# Fitting an antibody to an acidic loop of a DUF2187 protein

A glutamate, the middle one of three in a row, sits on a loop of the target, a DUF2187 domain-containing protein from Enterococcus. Both chains of the starting antibody Fv reach it. Every structure and outcome here is computed, and none has been confirmed by experiment.

Target: MENITIGEKYVCQPVGASKPVIGVVEKLYVNTALIVVSSYEEEDQAQVEACNRRMIVSFNKICTQTNVA

Starting antibody: VH: QLQLQESGPGLVKPSETLTLTCTVSGGSISSDEEKWVWIRQPPGKGLEWIGHILFFGHVKYNPSLKSRVTVSVDTSKNQFSLKLNSVAATDTALYYCARRELEGLPNPDAIWGQGTLVTVSS VL: QSALTQPASVSGSPGQSITISCTGTSSDIGGYDVVSWYQQHPGKAPELMIYKVSNRPSGVSDRFSGSKSGNTASLTISGLQAEDEADYYCSSYDKDVGRVFGGGTKLTVL

This is the structural model for those sequences.
Amino acid sequence: MENITIGEKYVCQPVGASKPVIGVVEKLYVNTALIVVSSYEEEDQAQVEACNRRMIVSFNKICTQTNVA
Amino acid sequence: QLQLQESGPGLVKPSETLTLTCTVSGGSISSDEEKWVWIRQPPGKGLEWIGHILFFGHVKYNPSLKSRVTVSVDTSKNQFSLKLNSVAATDTALYYCARRELEGLPNPDAIWGQGTLVTVSS
Amino acid sequence: QSALTQPASVSGSPGQSITISCTGTSSDIGGYDVVSWYQQHPGKAPELMIYKVSNRPSGVSDRFSGSKSGNTASLTISGLQAEDEADYYCSSYDKDVGRVFGGGTKLTVL
Repeated sequence: MENITIGEKYVCQPVGASKPVIGVVEKLYVNTALIVVSSYEEEDQAQVEACNRRMIVSFNKICTQTNVA
Repeated sequence: QLQLQESGPGLVKPSETLTLTCTVSGGSISSDEEKWVWIRQPPGKGLEWIGHILFFGHVKYNPSLKSRVTVSVDTSKNQFSLKLNSVAATDTALYYCARRELEGLPNPDAIWGQGTLVTVSS
Repeated sequence: QSALTQPASVSGSPGQSITISCTGTSSDIGGYDVVSWYQQHPGKAPELMIYKVSNRPSGVSDRFSGSKSGNTASLTISGLQAEDEADYYCSSYDKDVGRVFGGGTKLTVL
């Protein structure tokens, strides 16, 4: 069950990133979200900076499960 | 205060598997903006990155060790672990666990354990 | 497959400024702005002094500064003090290897 909340942080695999990033959802569209990237792994530094930390991610590429085992 | 403590055997025989555990206290291993890292330092030599894991299971390993290394997280024990298979004398080192925040955060820190010496000897 | 190259040792007198170099390639220092510097006193774990080339973590003295030019990063310590005597390691990201470290530099305060 998908439960994406504006202003919350999620593990995301946005378009253009080679590894998952942590992003805050800023806006919701029909099937995608605009995130502001909070943190990322080193290999994505150039892409995240080039996009001014704002990236588009499909809902199915957002991890909404935040509990840990 | 977040603290990390390595534990495991100080002596391992050649060809056996080295298993080390890092216990995290004063904070949660389940943070999604941090890397949980293994680094080693052979006697009299520099630091070598072994690999890291994010709590949701993403790993990255030093290619020179990738065929022999596994890093894992046990969130119920607030621990992460290193397994290094088929050890040799060249794996003798001071082993550190560490926490390093992901890139992009405004004031990251890096917290290291005290280190544990592992000697590979017959 | 050497790590980043640092001088084996440097020395200075109290009050002087010293610089420790860290040389890599376009695949690491030249390609990414993620250079870190660590200070390690004898018998202690390394402590982060500089991240993202030139930033200081909270609590690190402004006597420590970092920079890079091309494939070489530099740590500069101004107003050298006795407690600065330690080993210093640079670290960066390499596109083929991942996190890499320099061989370390022993700083002696005379």

That glutamate is target E42. Numbering is sequential along each chain rather than following an antibody scheme.

## CDR-H2 and its target neighbours

The first design combines heavy-chain F56K and H58F with light-chain V34A. Heavy-chain F56 rests on target V11 and P20, heavy-chain H58 on P20, and light-chain V34 on target E42. Note that the combination weakens predicted affinity, so it is dropped. The new phenylalanine and alanine keep their predecessors' partners, but the lysine only grazes target N67. Losing the ring over a hydrophobic patch is a plausible cause.

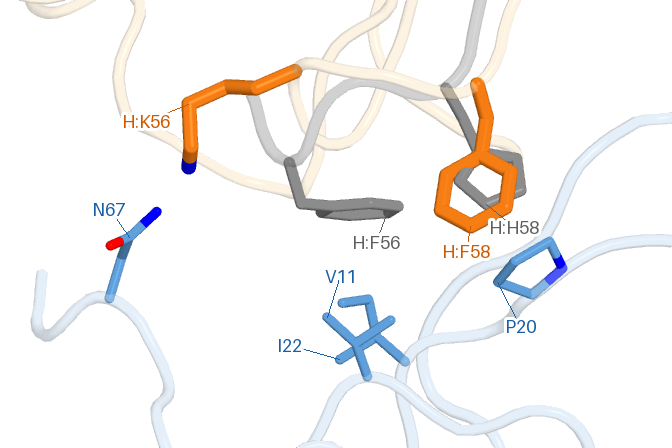
Heavy-chain F56K and H58F near target V11, P20 and N67, with old side chains gray, new ones orange and target residues blue. These views use one predicted model apiece and draw its polar contacts as dashes; only those that persist from model to model count as bonds in the text.

Heavy-chain K60D reverses the charge of a lysine that forms a salt bridge with target E43. Once it is introduced, the modelled interaction strengthens, and this becomes the best design so far. The aspartate pairs with target K19, which apparently outweighs lying near the like charges of target E41 and E43. Even beside an acidic loop, a local lysine can make an acid useful.

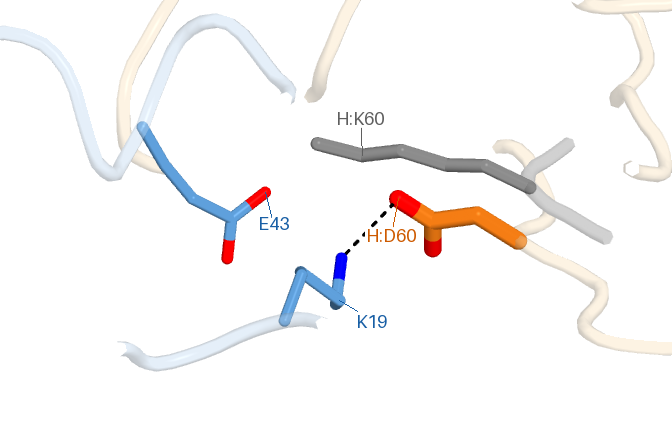
Heavy-chain K60D with target K19 and E43.

Next come heavy-chain F56D and H58D with light-chain D33N and R99L. The heavy-chain rings cover target V11, K19 and P20, while light-chain D33 has a backbone hydrogen bond to target Q45 and light-chain R99 pairs with E42. The computed verdict is strongly detrimental, and the design is dropped. No reliable binding pose emerges, perhaps because carboxylates make poor covers for valine and proline.

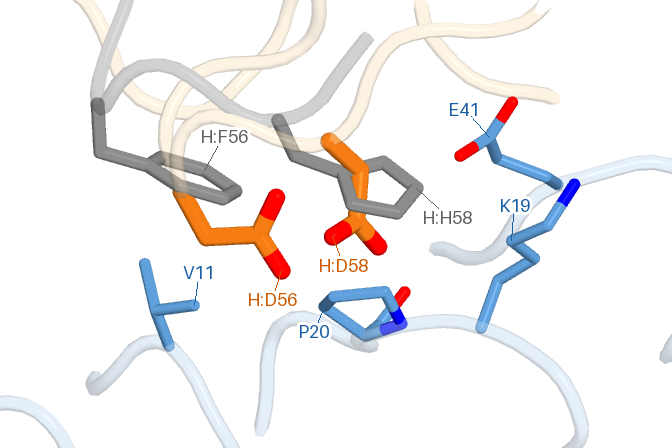
Heavy-chain H58D and F56D, laid onto the earlier pose, near target V11, K19 and P20.

## The serine strand and the surrounding rim

Still building on K60D alone, the next design makes heavy-chain H52F and L102Q with light-chain Y32W and V34L. The histidine hydrogen-bonds to target E41, the leucine lies against target S39 and Y40, and the light-chain pair touch target E43 and E42 respectively. The predicted consequence is greatly weakened binding. The antibody's placement becomes uncertain, so contacts cannot single out a cause.

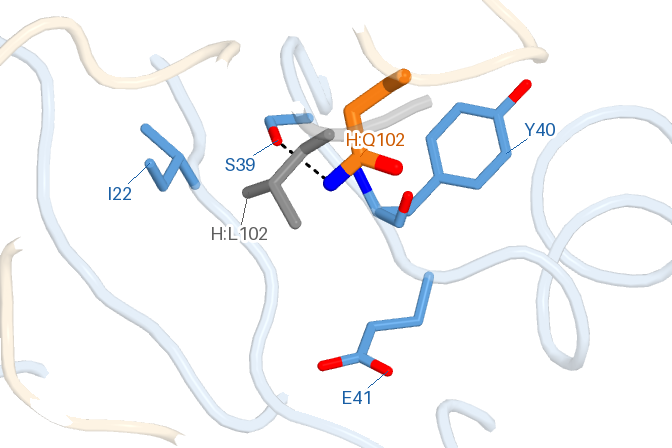
Heavy-chain L102Q with target I22, S39, Y40 and E41.

Heavy-chain E33N and G104D are tried with light-chain D33E. Heavy-chain E33 pairs with target K9, leans on I22 and hydrogen-bonds to S38 and S39. The glycine and the light-chain aspartate make backbone hydrogen bonds to target R53 and Q45 respectively. The outcome is a large loss of predicted binding, with no dependable pose. Asparagine cannot keep the salt bridge, and a side chain in place of glycine may crowd the site.

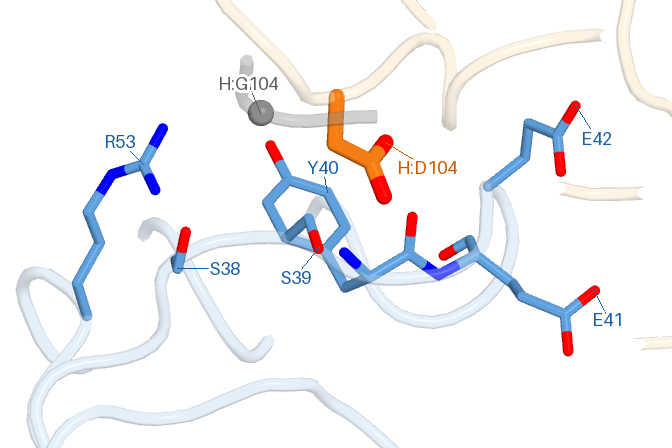
Heavy-chain G104D, laid onto the earlier pose, near target S39, Y40 and R53.

Another design makes heavy-chain F56H, H58Y and R100L. The first two positions cover target V11, K19 and P20, while the arginine has no lasting partner on the target. As far as modelled binding goes, the set is detrimental. The tyrosine retains K19 and P20, but the new histidine holds only V11, suggesting that a smaller, more polar ring covers the patch less well.

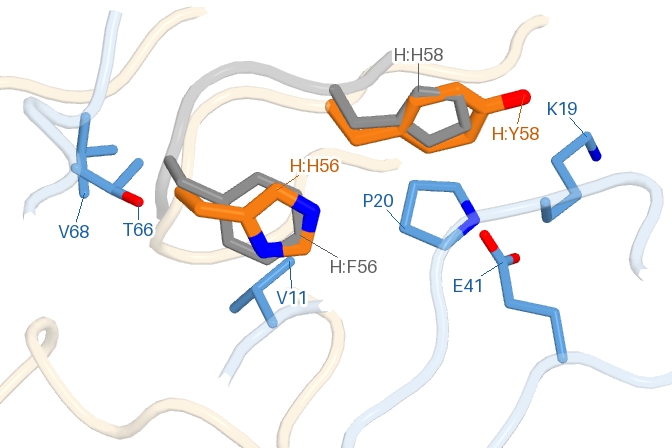
Heavy-chain F56H and H58Y with target V11, K19 and P20.

Heavy-chain E33Y and L102F come with light-chain Y93D. The glutamate engages target K9 and the serines, the leucine meets target S39 and Y40, and the light-chain tyrosine lies along target E42 and E43, hydrogen-bonding to the latter. Note that together they sharply weaken predicted affinity. The complex has no trustworthy arrangement; bulky rings at the strand and an added acid beside the glutamates could both contribute.

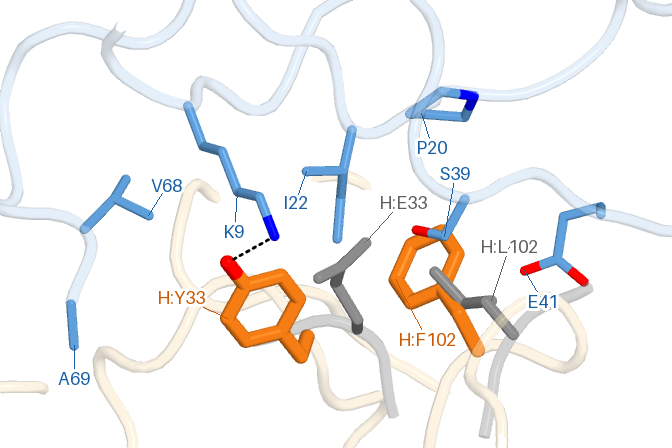
Heavy-chain E33Y and L102F with target K9, I22 and S39.

## In and around CDR-H3

The best design so far still carries only K60D. Heavy-chain P108Y replaces a proline that makes no consistent contact with the target. Once it is introduced, the computed interaction weakens. The tyrosine finds no partner either, although heavy-chain R100 gains a salt bridge to target E42. The contacts do not explain the loss.

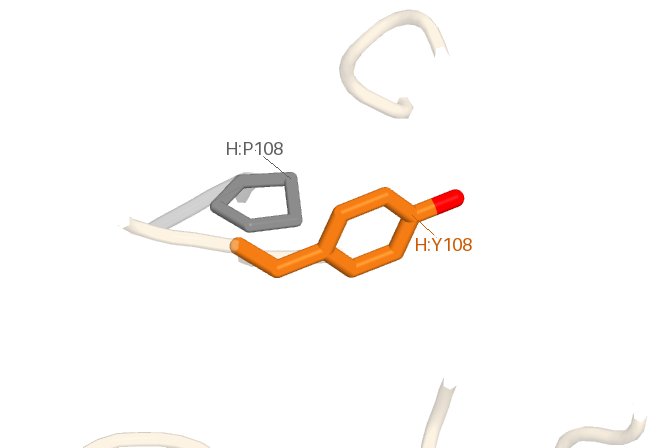
Heavy-chain P108Y, with no target residue close enough to draw.

Heavy-chain D60N and L102P, with light-chain Y93V, alter the salt bridge to target K19, the leucine on target S39 and Y40, and the ring on target E42 and E43. The predicted verdict is severely detrimental, and no clear pose remains. Possible reasons include the lost charge pair, a loop constrained by proline, and valine's inability to replace the tyrosine's hydrogen bond.

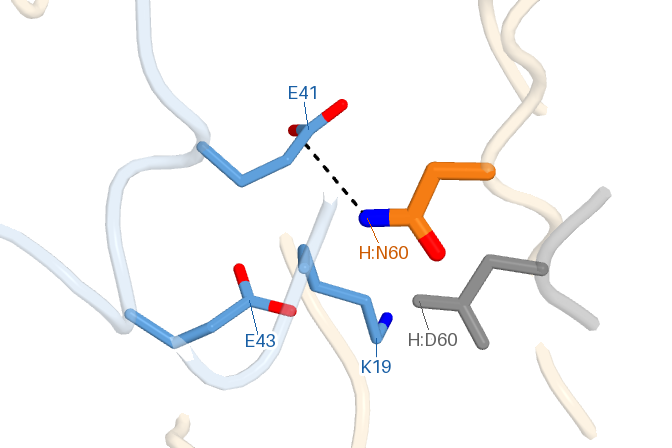
Heavy-chain D60N with target K19, E41 and E43.

The next design makes heavy-chain E33W, F55Y, L102V and L105Y. The glutamate holds target K9 and the serines, both leucines touch target S39, and the phenylalanine has no regular target contact. The consequence is much weaker modelled binding, without a settled pose. Tryptophan cannot reproduce the glutamate's charge pairing, but any of the substitutions may share the blame.

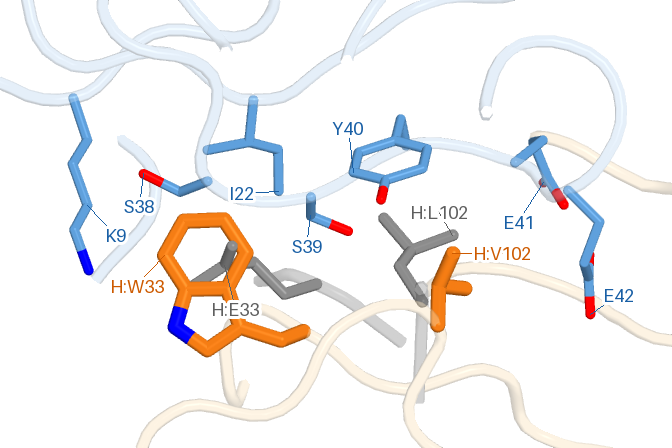
Heavy-chain E33W and L102V with target K9, S38, S39 and Y40.

Heavy-chain L102V is now tried alone, shortening the side chain against target S39 and Y40. The outcome is a large loss of predicted binding, and placement is again unreliable. Valine is also hydrophobic, but it branches closer to the backbone, so leucine's reach and shape probably matter. This sensitivity may contribute to the earlier losses with glutamine, phenylalanine and proline here.

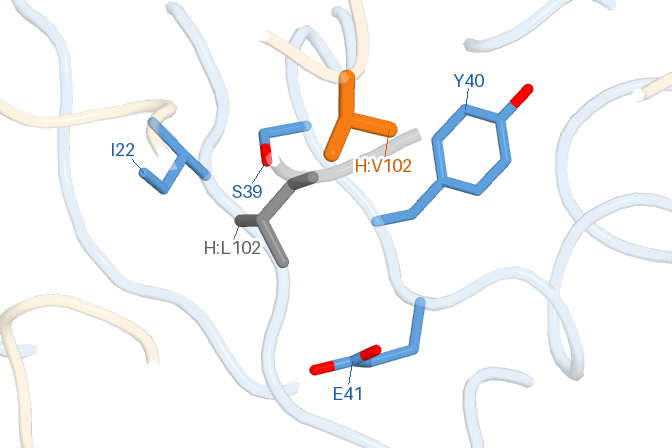
Heavy-chain L102V with target I22, S39, Y40 and E41.

## From the hydrophobic patch to the acidic loop

Heavy-chain F56L swaps the ring on target V11 and P20 for an aliphatic side chain. As far as predicted binding goes, it is detrimental and is not kept. The leucine makes no sustained contact, although heavy-chain F55 now meets V11 and heavy-chain K35 rests on target E41. Greasiness alone seems insufficient: phenylalanine's broad, nonpolar face may be what spans the patch.

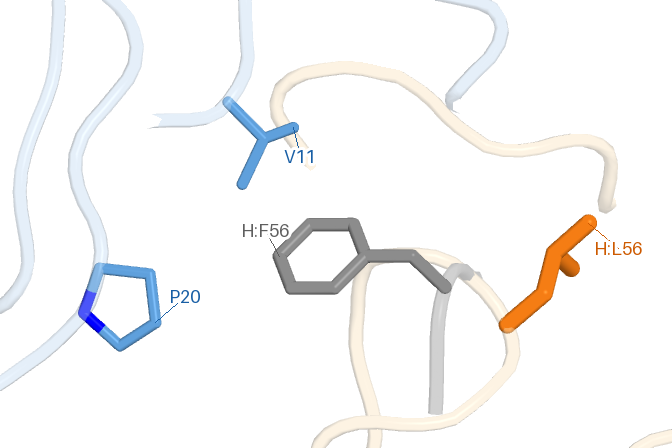
Heavy-chain F56L with target V11 and P20.

Heavy-chain H58Y and E103L come with light-chain D33N and R99Y. The histidine touches target K19 and P20. Heavy-chain E103 shares a backbone-to-backbone hydrogen bond with target Y40 and lies against both Y40 and the like-charged E42. The light-chain aspartate bonds to target Q45, and the arginine pairs with E42. Note that the set improves predicted affinity, giving a new best design so far.

Heavy-chain L103 keeps the backbone bond and packing and also reaches Q45, as light-chain V34 now does. Light-chain Y99 rests on E42 and hydrogen-bonds to it, while heavy-chain R100 picks up a salt bridge there. The other substituted positions keep their partners. Relief of repulsion at E42 is a likely contributor, though no design isolates it.

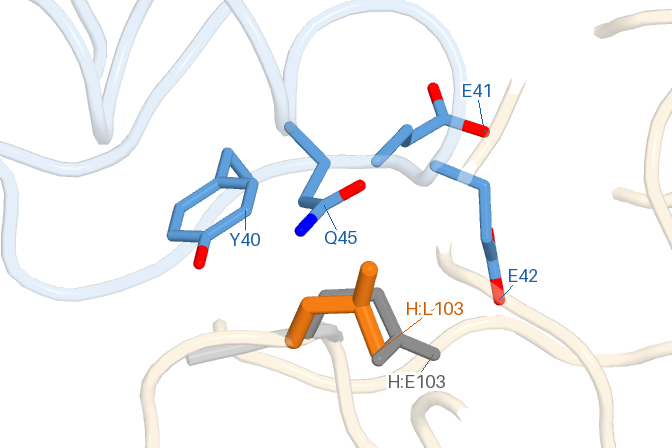
Heavy-chain E103L with target Y40, E42 and Q45.

On this background, heavy-chain L105T replaces a leucine lying against target S39. Once it is introduced, the modelled interaction persists essentially unaltered, and the best design so far stands. Threonine only brushes target S38 and S39, and heavy-chain E33 loses its bond to S38. New packing may compensate, with heavy-chain L54 and L102 on target E41 and heavy-chain F55 on target I22.

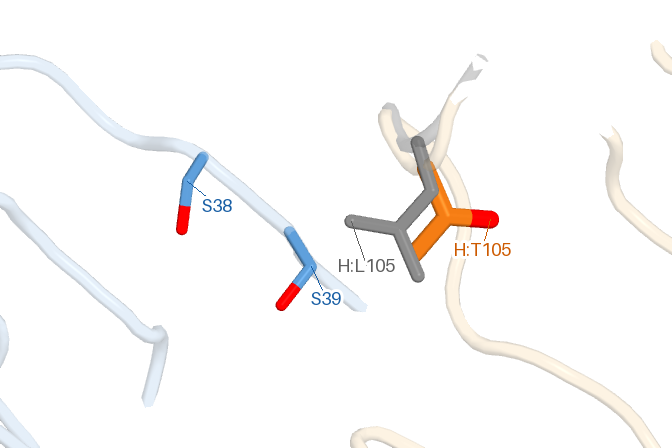
Heavy-chain L105T with target S38 and S39.

Heavy-chain L54M, L105T and P108Y are then combined. The first leucine just skims target E41, the second lies on target S39, and the proline has no persistent target contact. The computed verdict is beneficial, and all three are carried forward.

Methionine settles against E41, threonine again brushes the serines, and tyrosine now lies on target E42 and hydrogen-bonds to it. Light-chain Y32 also reaches E42. These gains seem to outweigh the lost contacts of heavy-chain R100 with E42, light-chain V34 with target Q45, and light-chain K52 with target E49. P108Y was unfavorable alone on an earlier background, so its effect probably depends on its neighbours.

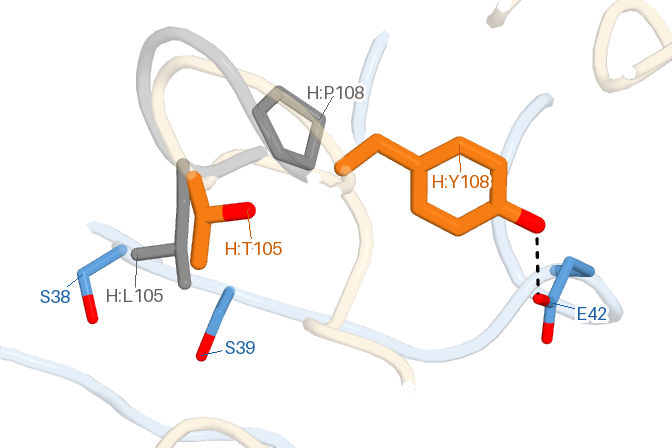
Heavy-chain L105T and P108Y with target S38, S39 and E42.

Heavy-chain E33D, Y58F and L102I are tried with light-chain Y93L. In that order, the old residues engage target K9, I22 and the serines; K19 and P20; S39; and E42 and E43. The predicted consequence is far weaker binding, and the design is dropped.

The aspartate keeps only a bond to S39, the phenylalanine scarcely reaches K19, and the light-chain leucine keeps its packing but loses the E43 hydrogen bond. Isoleucine touches S39 and Y40. At E42, heavy-chain K35 loses its salt bridge and heavy-chain Y108 its packing, though heavy-chain R100 pairs there again. Seemingly modest substitutions appear to unravel the polar network together.

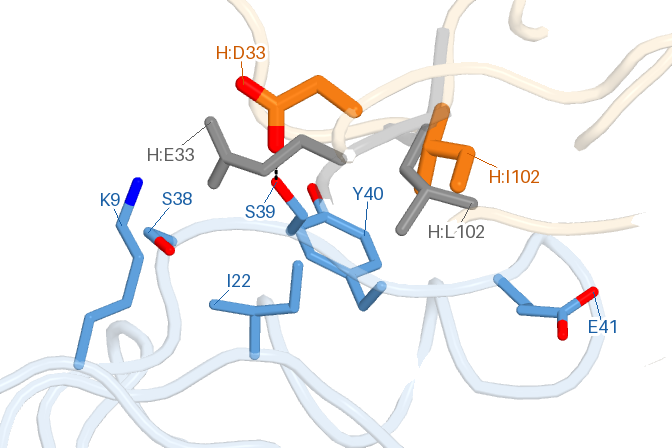
Heavy-chain E33D and L102I with target K9, I22, S38, S39 and Y40.

## The whole interface

The overall best design carries heavy-chain L54M, H58Y, K60D, E103L, L105T and P108Y with light-chain D33N and R99Y. It is predicted to bind far better than the start, with a confidently modelled interface.

Final antibody: VH: QLQLQESGPGLVKPSETLTLTCTVSGGSISSDEEKWVWIRQPPGKGLEWIGHIMFFGYVDYNPSLKSRVTVSVDTSKNQFSLKLNSVAATDTALYYCARRELLGTPNYDAIWGQGTLVTVSS VL: QSALTQPASVSGSPGQSITISCTGTSSDIGGYNVVSWYQQHPGKAPELMIYKVSNRPSGVSDRFSGSKSGNTASLTISGLQAEDEADYYCSSYDKDVGYVFGGGTKLTVL

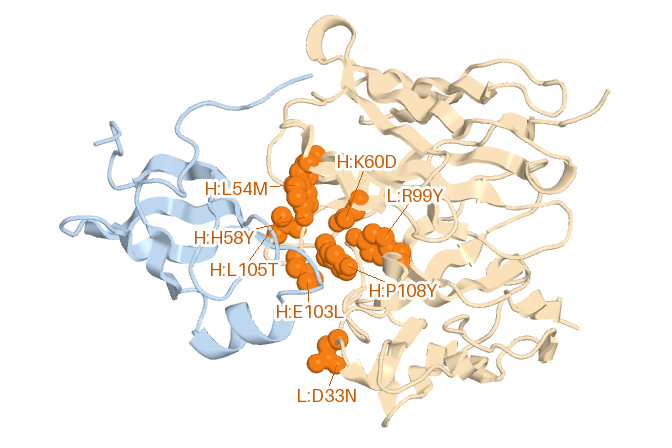
The final complex, with the target pale blue, the antibody pale orange and side chains that differ from the start as orange spheres.

The predictions most clearly favor three heavy-chain residues, each tested by a single substitution: leucine at 102 against target S39, phenylalanine at 56 over target V11 and P20, and aspartate rather than lysine at 60, facing target K19. Combined substitutions suggest keeping a full-length glutamate at heavy-chain 33 for target K9, S38 and S39.

Around target E42 and E43, the predictions favor tyrosines that both pack and hydrogen-bond, at light-chain 93 and 99 and, with suitable neighbours, heavy-chain 108. The favored arrangement also has heavy-chain K35 as a countercharge and an uncharged leucine at heavy-chain 103 that preserves the backbone bond to target Y40. The predictions argue against shortening heavy-chain L102, giving up the heavy-chain F56 ring and, less certainly, pressing acidic side chains against target E42.